Client: The site on CutA, a cation tolerance protein from Betaproteobacteria, mixes small hydrophobic side chains with charges of both signs, spread over helices and loops. How does a nanobody cover the greasy parts while accommodating the charges?

The target sequence is: MEVILIITNFPDKTSALTLAQKLIERRAAACINILAESTSIYRWQGETEVSNEIPVLIKTLAKHYRVIEEIIKAIHPYELPEIIAVPVKLGLPAYIQWVADEVTNHS

The starting nanobody is: QWQLVESGGGLVQAGGSLRLSCTASGFSISDHLMGWYRQTAGNEREWVAFITDDGITKYADSVKGRFTISRDNAKNTVYLQMNSLKPEDTAVYYCAAIDWESLSLSWGQGTPVTVSS

Consultant: Every structure and every effect on binding here is a computational prediction, with nothing measured. Numbering runs sequentially along each chain, without an antibody scheme.

At the start, binder L33, W47 and F50 cover target K73 and A74, while I98, W100 and L103 in the CDR3 loop meet target R26, A28, H64, V67 and I71. Binder D53 forms salt bridges with target K22 and R26, and binder K58 hydrogen bonds to the target backbone. Each mutant is built on, and compared with, the best design so far, the incumbent.

Client: What happens with L33F+W100T?

Consultant: The modelled interface improves greatly, and this mutant becomes the incumbent. In CDR1, L33 touches only target A74, whereas F33 also reaches K22, I71 and I75. In CDR3, the smaller T100 retains tryptophan's contacts with target R26 and I71. The phenyl ring probably fills the hydrophobic patch better, though the two changes share the credit.

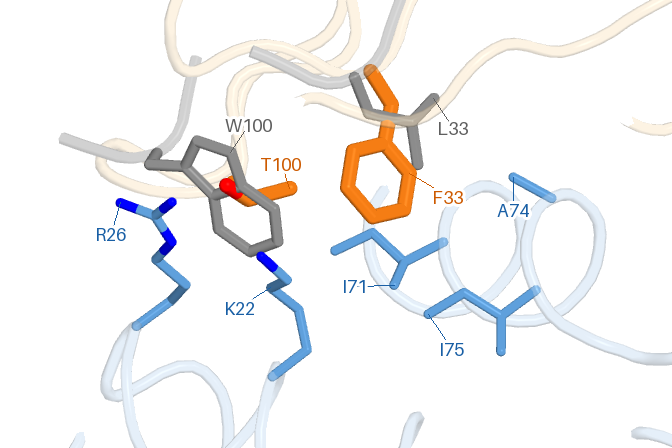
L33F+W100T beside target K22, R26, I71, A74 and I75, with old side chains gray, new ones orange and target residues blue. The close-ups each come from a single predicted structure, whose polar contacts are dashed; the description keeps to bonds found in a majority of the models.

Client: And E101T+L103M?

Consultant: The pair is predicted to be neutral, so the incumbent stays. Binder position 101 loses its salt bridge to target R26 but keeps a backbone hydrogen bond to H106. M103 trades target H106 for I68, and binder D31 gains a backbone hydrogen bond to target R26. Gains and losses may cancel.

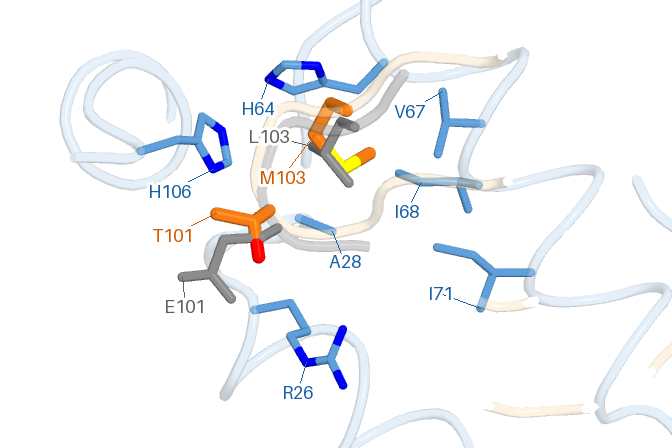
E101T+L103M with target R26, A28, H64, V67, I68 and H106.

Client: How does F50Q+S102L fare?

Consultant: It ranks far lower. F50, in CDR2, lies against target K73 and A74, while binder S102 only grazes the target's tail. The mutant cannot be placed reliably, so its contacts are unknown. Exchanging an aromatic face for a polar amide is a plausible cost.

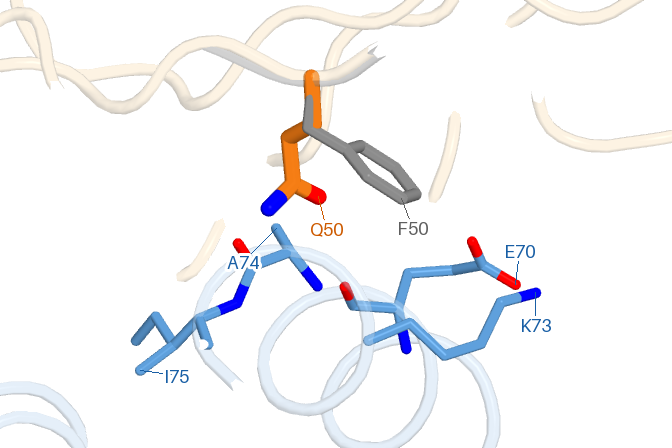
F50Q overlaid on the incumbent's pose, near target E70, K73, A74 and I75.

Client: What about F50I+D99K?

Consultant: This is predicted to be strongly deleterious, with no dependable binding geometry. Isoleucine is still hydrophobic, but may not reproduce the ring's flat fit against target K73 and A74. However, D99K also reverses a CDR3 charge near target V67, so either change could be responsible.

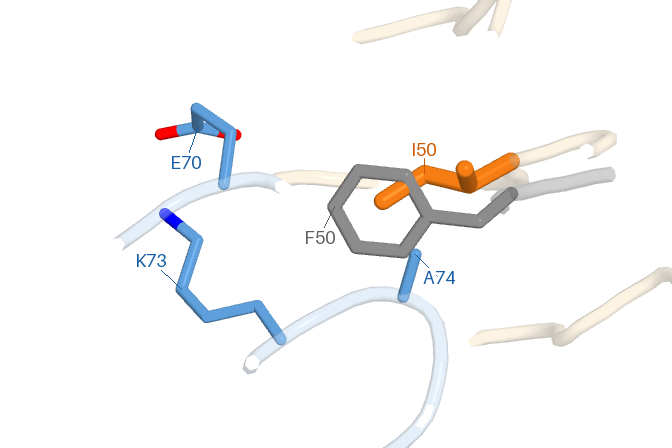
F50I beside target E70, K73 and A74.

Client: What does D53G+T100G do?

Consultant: The modelled interface deteriorates sharply, and the nanobody's placement becomes uncertain. Glycine can supply neither D53's salt bridges to target K22 and R26 nor T100's side-chain packing against target R26 and I71. Two glycines may also loosen the loops.

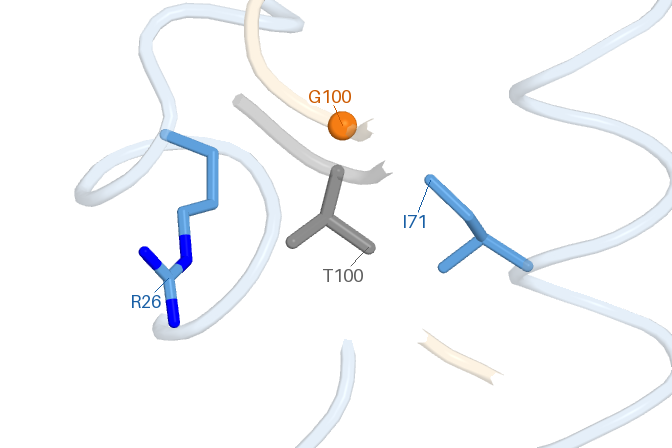
T100G superimposed on the incumbent's pose, with target R26 and I71.

Client: And T100W+S102E?

Consultant: It ranks much lower. The restored tryptophan touches target K22 as well as R26 and I71, but E102 finds no steady partner, and binder E101 loses its backbone hydrogen bond to target H106. Bulk at position 100 may displace the loop, though the added charge could also matter.

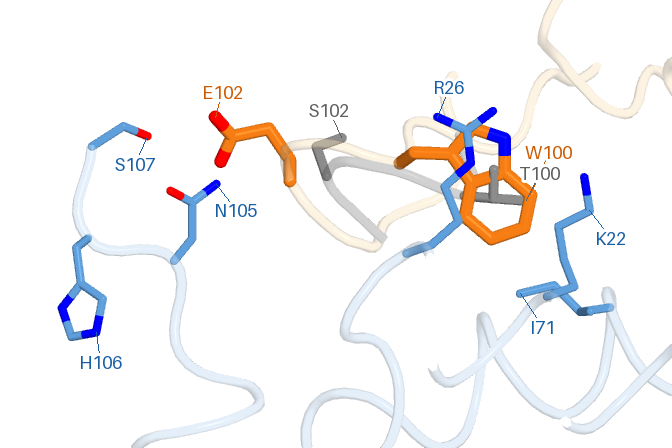
T100W+S102E with target K22, R26, I71, H106 and S107.

Client: How about D53Q+T100W?

Consultant: That combination is predicted to be highly deleterious, and no clear arrangement emerges. Glutamine can hydrogen bond but lacks aspartate's charge for target K22 and R26. Tryptophan at position 100 is again suspect, although it again has company.

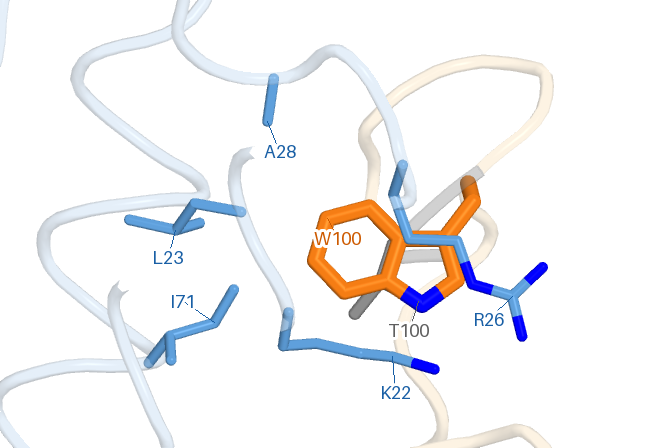
T100W among target K22, L23, R26, A28 and I71.

Client: What comes of F50Y+D53R+I98V?

Consultant: The mutant ranks far lower and has no trustworthy pose. Arginine would bring positive charge toward target K22 and R26, making repulsion a reasonable guess. Meanwhile, tyrosine adds a hydroxyl to the ring lying on target K73 and A74, and valine shortens a side chain touching target E70.

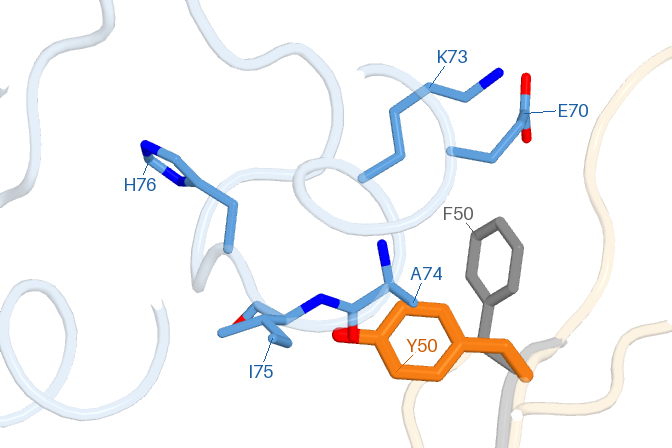
F50Y laid onto the incumbent's pose, near target E70, K73, A74 and H76.

Client: What about T52I+L103M?

Consultant: It ranks higher and becomes the incumbent. In CDR2, T52 has no stable contact, while I52 brushes target A74. M103 keeps leucine's target partners, A28, H64, V67 and H106. Elsewhere, binder D54 gains a salt bridge to target K22, binder D31 a backbone hydrogen bond to target R26, and binder I98 takes over target I71 from T100. The benefit may come from the loops settling differently. Since L103M also appears in a neutral pair, T52I is a tempting explanation, but it is not isolated.

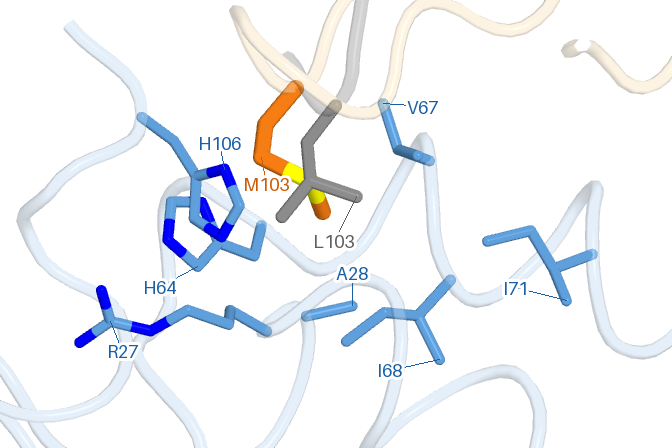
L103M with target A28, H64, V67, I68 and H106.

Client: And F50I+D53E+L105M?

Consultant: The modelled interface deteriorates greatly. I50 holds target A74 but loses K73. E53 retains both salt bridges, and M105 in CDR3 rests on target E70 as leucine does. Lost ring packing or strain from the longer acid might matter, but the largely preserved contacts do not explain so large a drop.

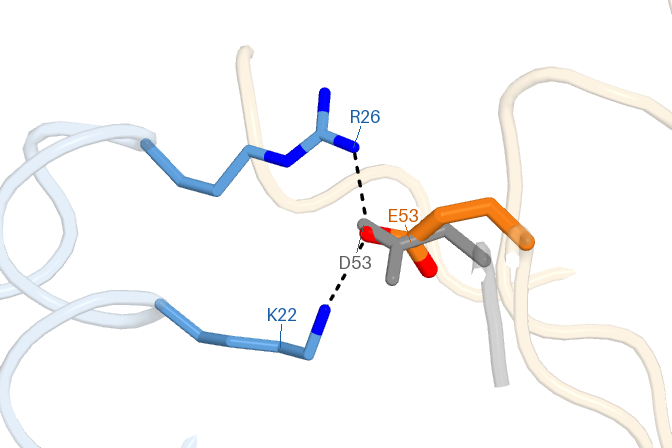
D53E beside target K22 and R26.

Client: How does I29V+I56S+Y59K fare?

Consultant: It is predicted to be beneficial, and all three changes carry forward into a new incumbent. Position 29 in CDR1 and position 56 in CDR2 make no persistent target contact before or after. K59 just reaches target E79, which tyrosine does not. Charge attraction might help, but the contacts leave this gain mostly unexplained.

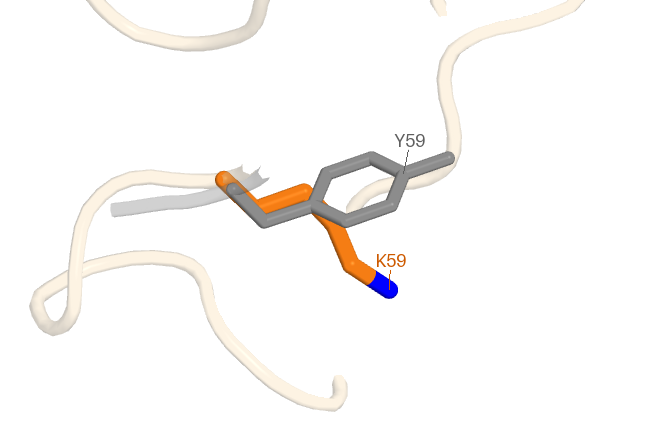
Y59K, with no target residue close enough to be drawn.

Client: What happens with I52Y+M103Y?

Consultant: It ranks far lower, with no reliable placement. I52 sits lightly against target K22, A74 and I75, and M103 fits among target A28, H64, V67 and H106. A rigid tyrosine ring may be too bulky at one position or both.

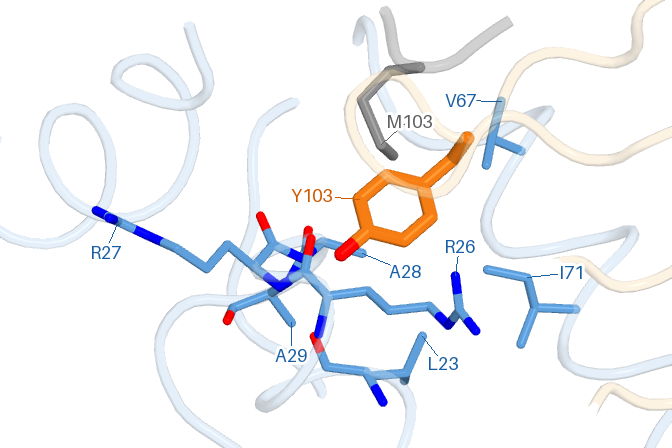
M103Y overlaid on the incumbent's pose, near target R26, A28, V67 and I71.

Client: And F50Y+D53T+L105P?

Consultant: These changes are predicted to be strongly deleterious, leaving the complex unresolved. Threonine removes the charge facing target K22 and R26, proline may distort the binder backbone beside target E70, and tyrosine makes the ring at position 50 more polar. Their effects cannot be separated.

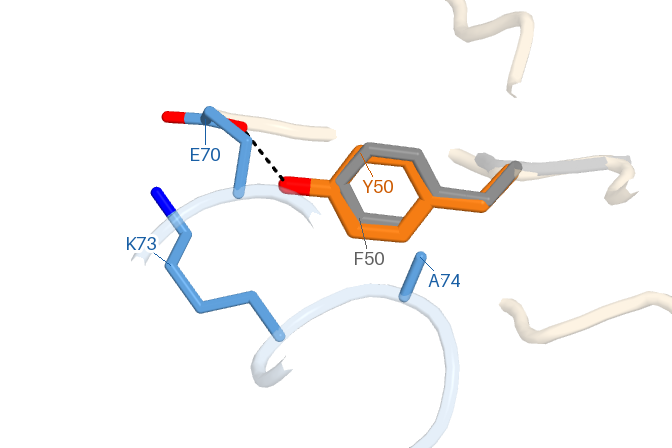
F50Y beside target E70, K73 and A74.

Client: What does F33W+S104L do?

Consultant: The modelled interface deteriorates substantially. Yet W33 meets the same target residues as phenylalanine, and L104 in CDR3, like serine, only skims target V67. The contacts offer no clear cause. Perhaps the larger ring fits less comfortably, or leucine leaves a greasy surface exposed.

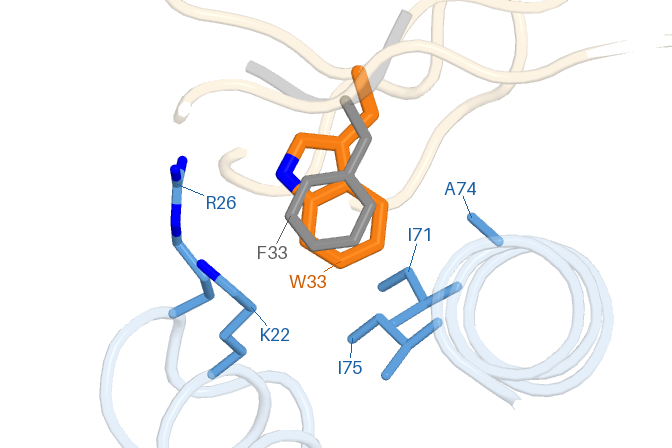
F33W with target K22, R26, I71, A74 and I75.

Client: How about D53F+E101Q+M103Y?

Consultant: This mutant ranks much lower, and its docking is uncertain. Phenylalanine cannot replace the salt bridges to target K22 and R26, and tyrosine may crowd methionine's niche. E101 has only glancing contact with target H106 in the incumbent, making its replacement a less obvious suspect.

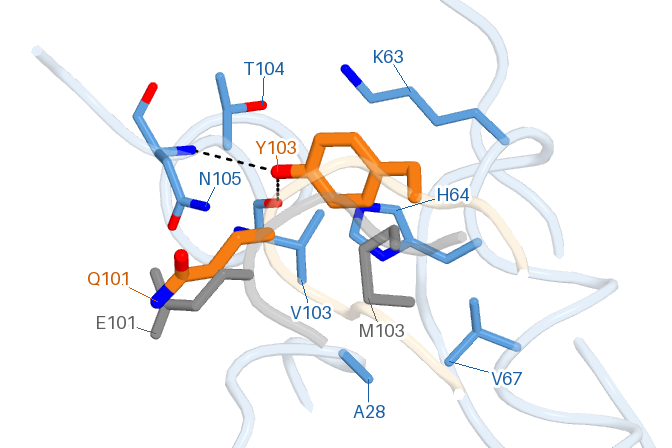
E101Q+M103Y near target A28, K63, H64, V67 and N105.

Client: What comes of K58M+E101H?

Consultant: The pair is predicted to be highly deleterious. K58, in CDR2, hydrogen bonds to the backbone of target K73, H76 and Y78, whereas M58 simply leans on target P77. H101 stays peripheral, near target H106 and S107. Lysine's ammonium group suits the exposed carbonyls at a helix end, and methionine cannot donate those bonds, so that loss is the likelier cause.

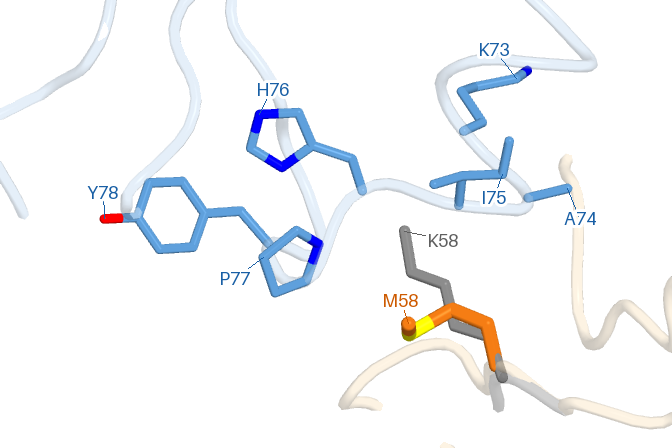
K58M with target K73, A74, H76, P77 and Y78.

Client: And D53E+I98P+T100S?

Consultant: It ranks far lower, without a credible pose. Glutamate preserves the charge facing target K22 and R26 but lengthens its reach. Proline replaces a side chain resting on target E70 and I71 and constrains CDR3, while serine removes a methyl group near target R26. Any of these could disturb the fit.

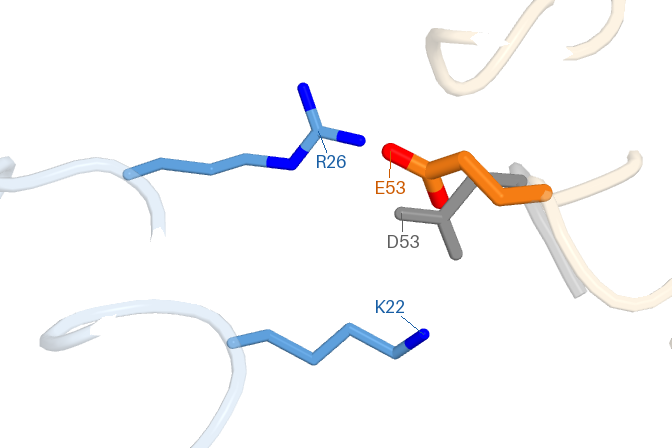
D53E superimposed on the incumbent's pose, with target K22 and R26.

Client: What about I52M+K58I+E101N?

Consultant: The modelled interface deteriorates severely, and new contacts cannot be assigned. Binder I52 and E101 touch the target only lightly, so suspicion falls on K58I. Like methionine, isoleucine cannot make lysine's hydrogen bonds to the target backbone, although neither change appears alone.

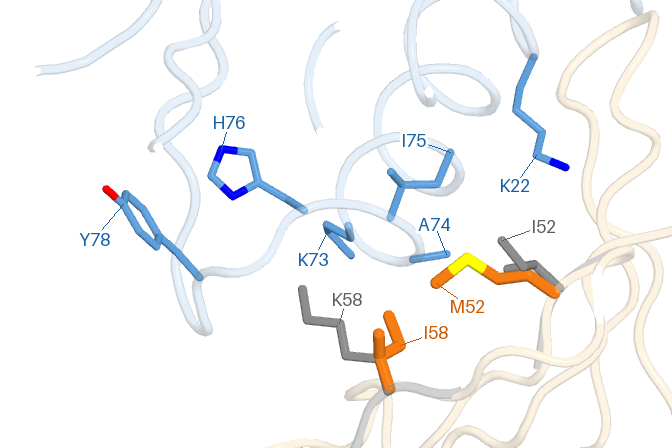
I52M+K58I laid onto the incumbent's pose, near target K22, K73, A74, H76 and Y78.

Client: Which design is best overall?

Consultant: The incumbent carrying I29V+L33F+T52I+I56S+Y59K+W100T+L103M. It ranks far higher than the start, and its interface is predicted with confidence.

Its sequence is: QWQLVESGGGLVQAGGSLRLSCTASGFSVSDHFMGWYRQTAGNEREWVAFIIDDGSTKKADSVKGRFTISRDNAKNTVYLQMNSLKPEDTAVYYCAAIDTESMSLSWGQGTPVTVSS

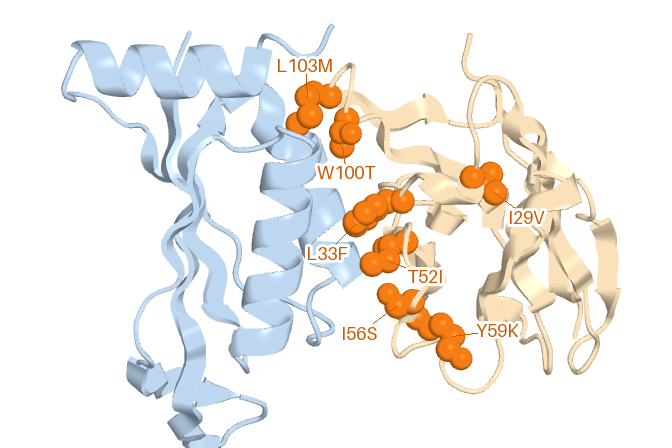
The whole final complex, with the target pale blue, the binder pale orange and side chains that differ from the start as orange spheres.

Client: What does this target want from a binder?

Consultant: The predictions favor closely fitted hydrophobic groups bordered by specific polar contacts, with the caution that every mutant combines changes. They favor phenylalanine at binder positions 33 and 50, covering target I71, K73, A74 and I75. In CDR3, they favor compact threonine at 100 against target R26, methionine or leucine at 103 against target A28, H64 and V67, and aliphatic I98 and L105 beside target E70.

For polar contacts, they favor aspartate at binder 53 facing target K22 and R26, supported by binder D54, and lysine at 58 bonding to the target backbone. Framework Y37, W47 and D61 meet target E70, K73 and E79 respectively, but alternatives there are untested.

The predictions argue against designs that remove or lengthen the acid at binder 53, make 58 hydrophobic, replace either phenylalanine, put large rings at 52, 100 or 103, or introduce glycine or proline at contact positions. Retaining a contact is not enough in these models: the side chain's size and shape appear to matter too.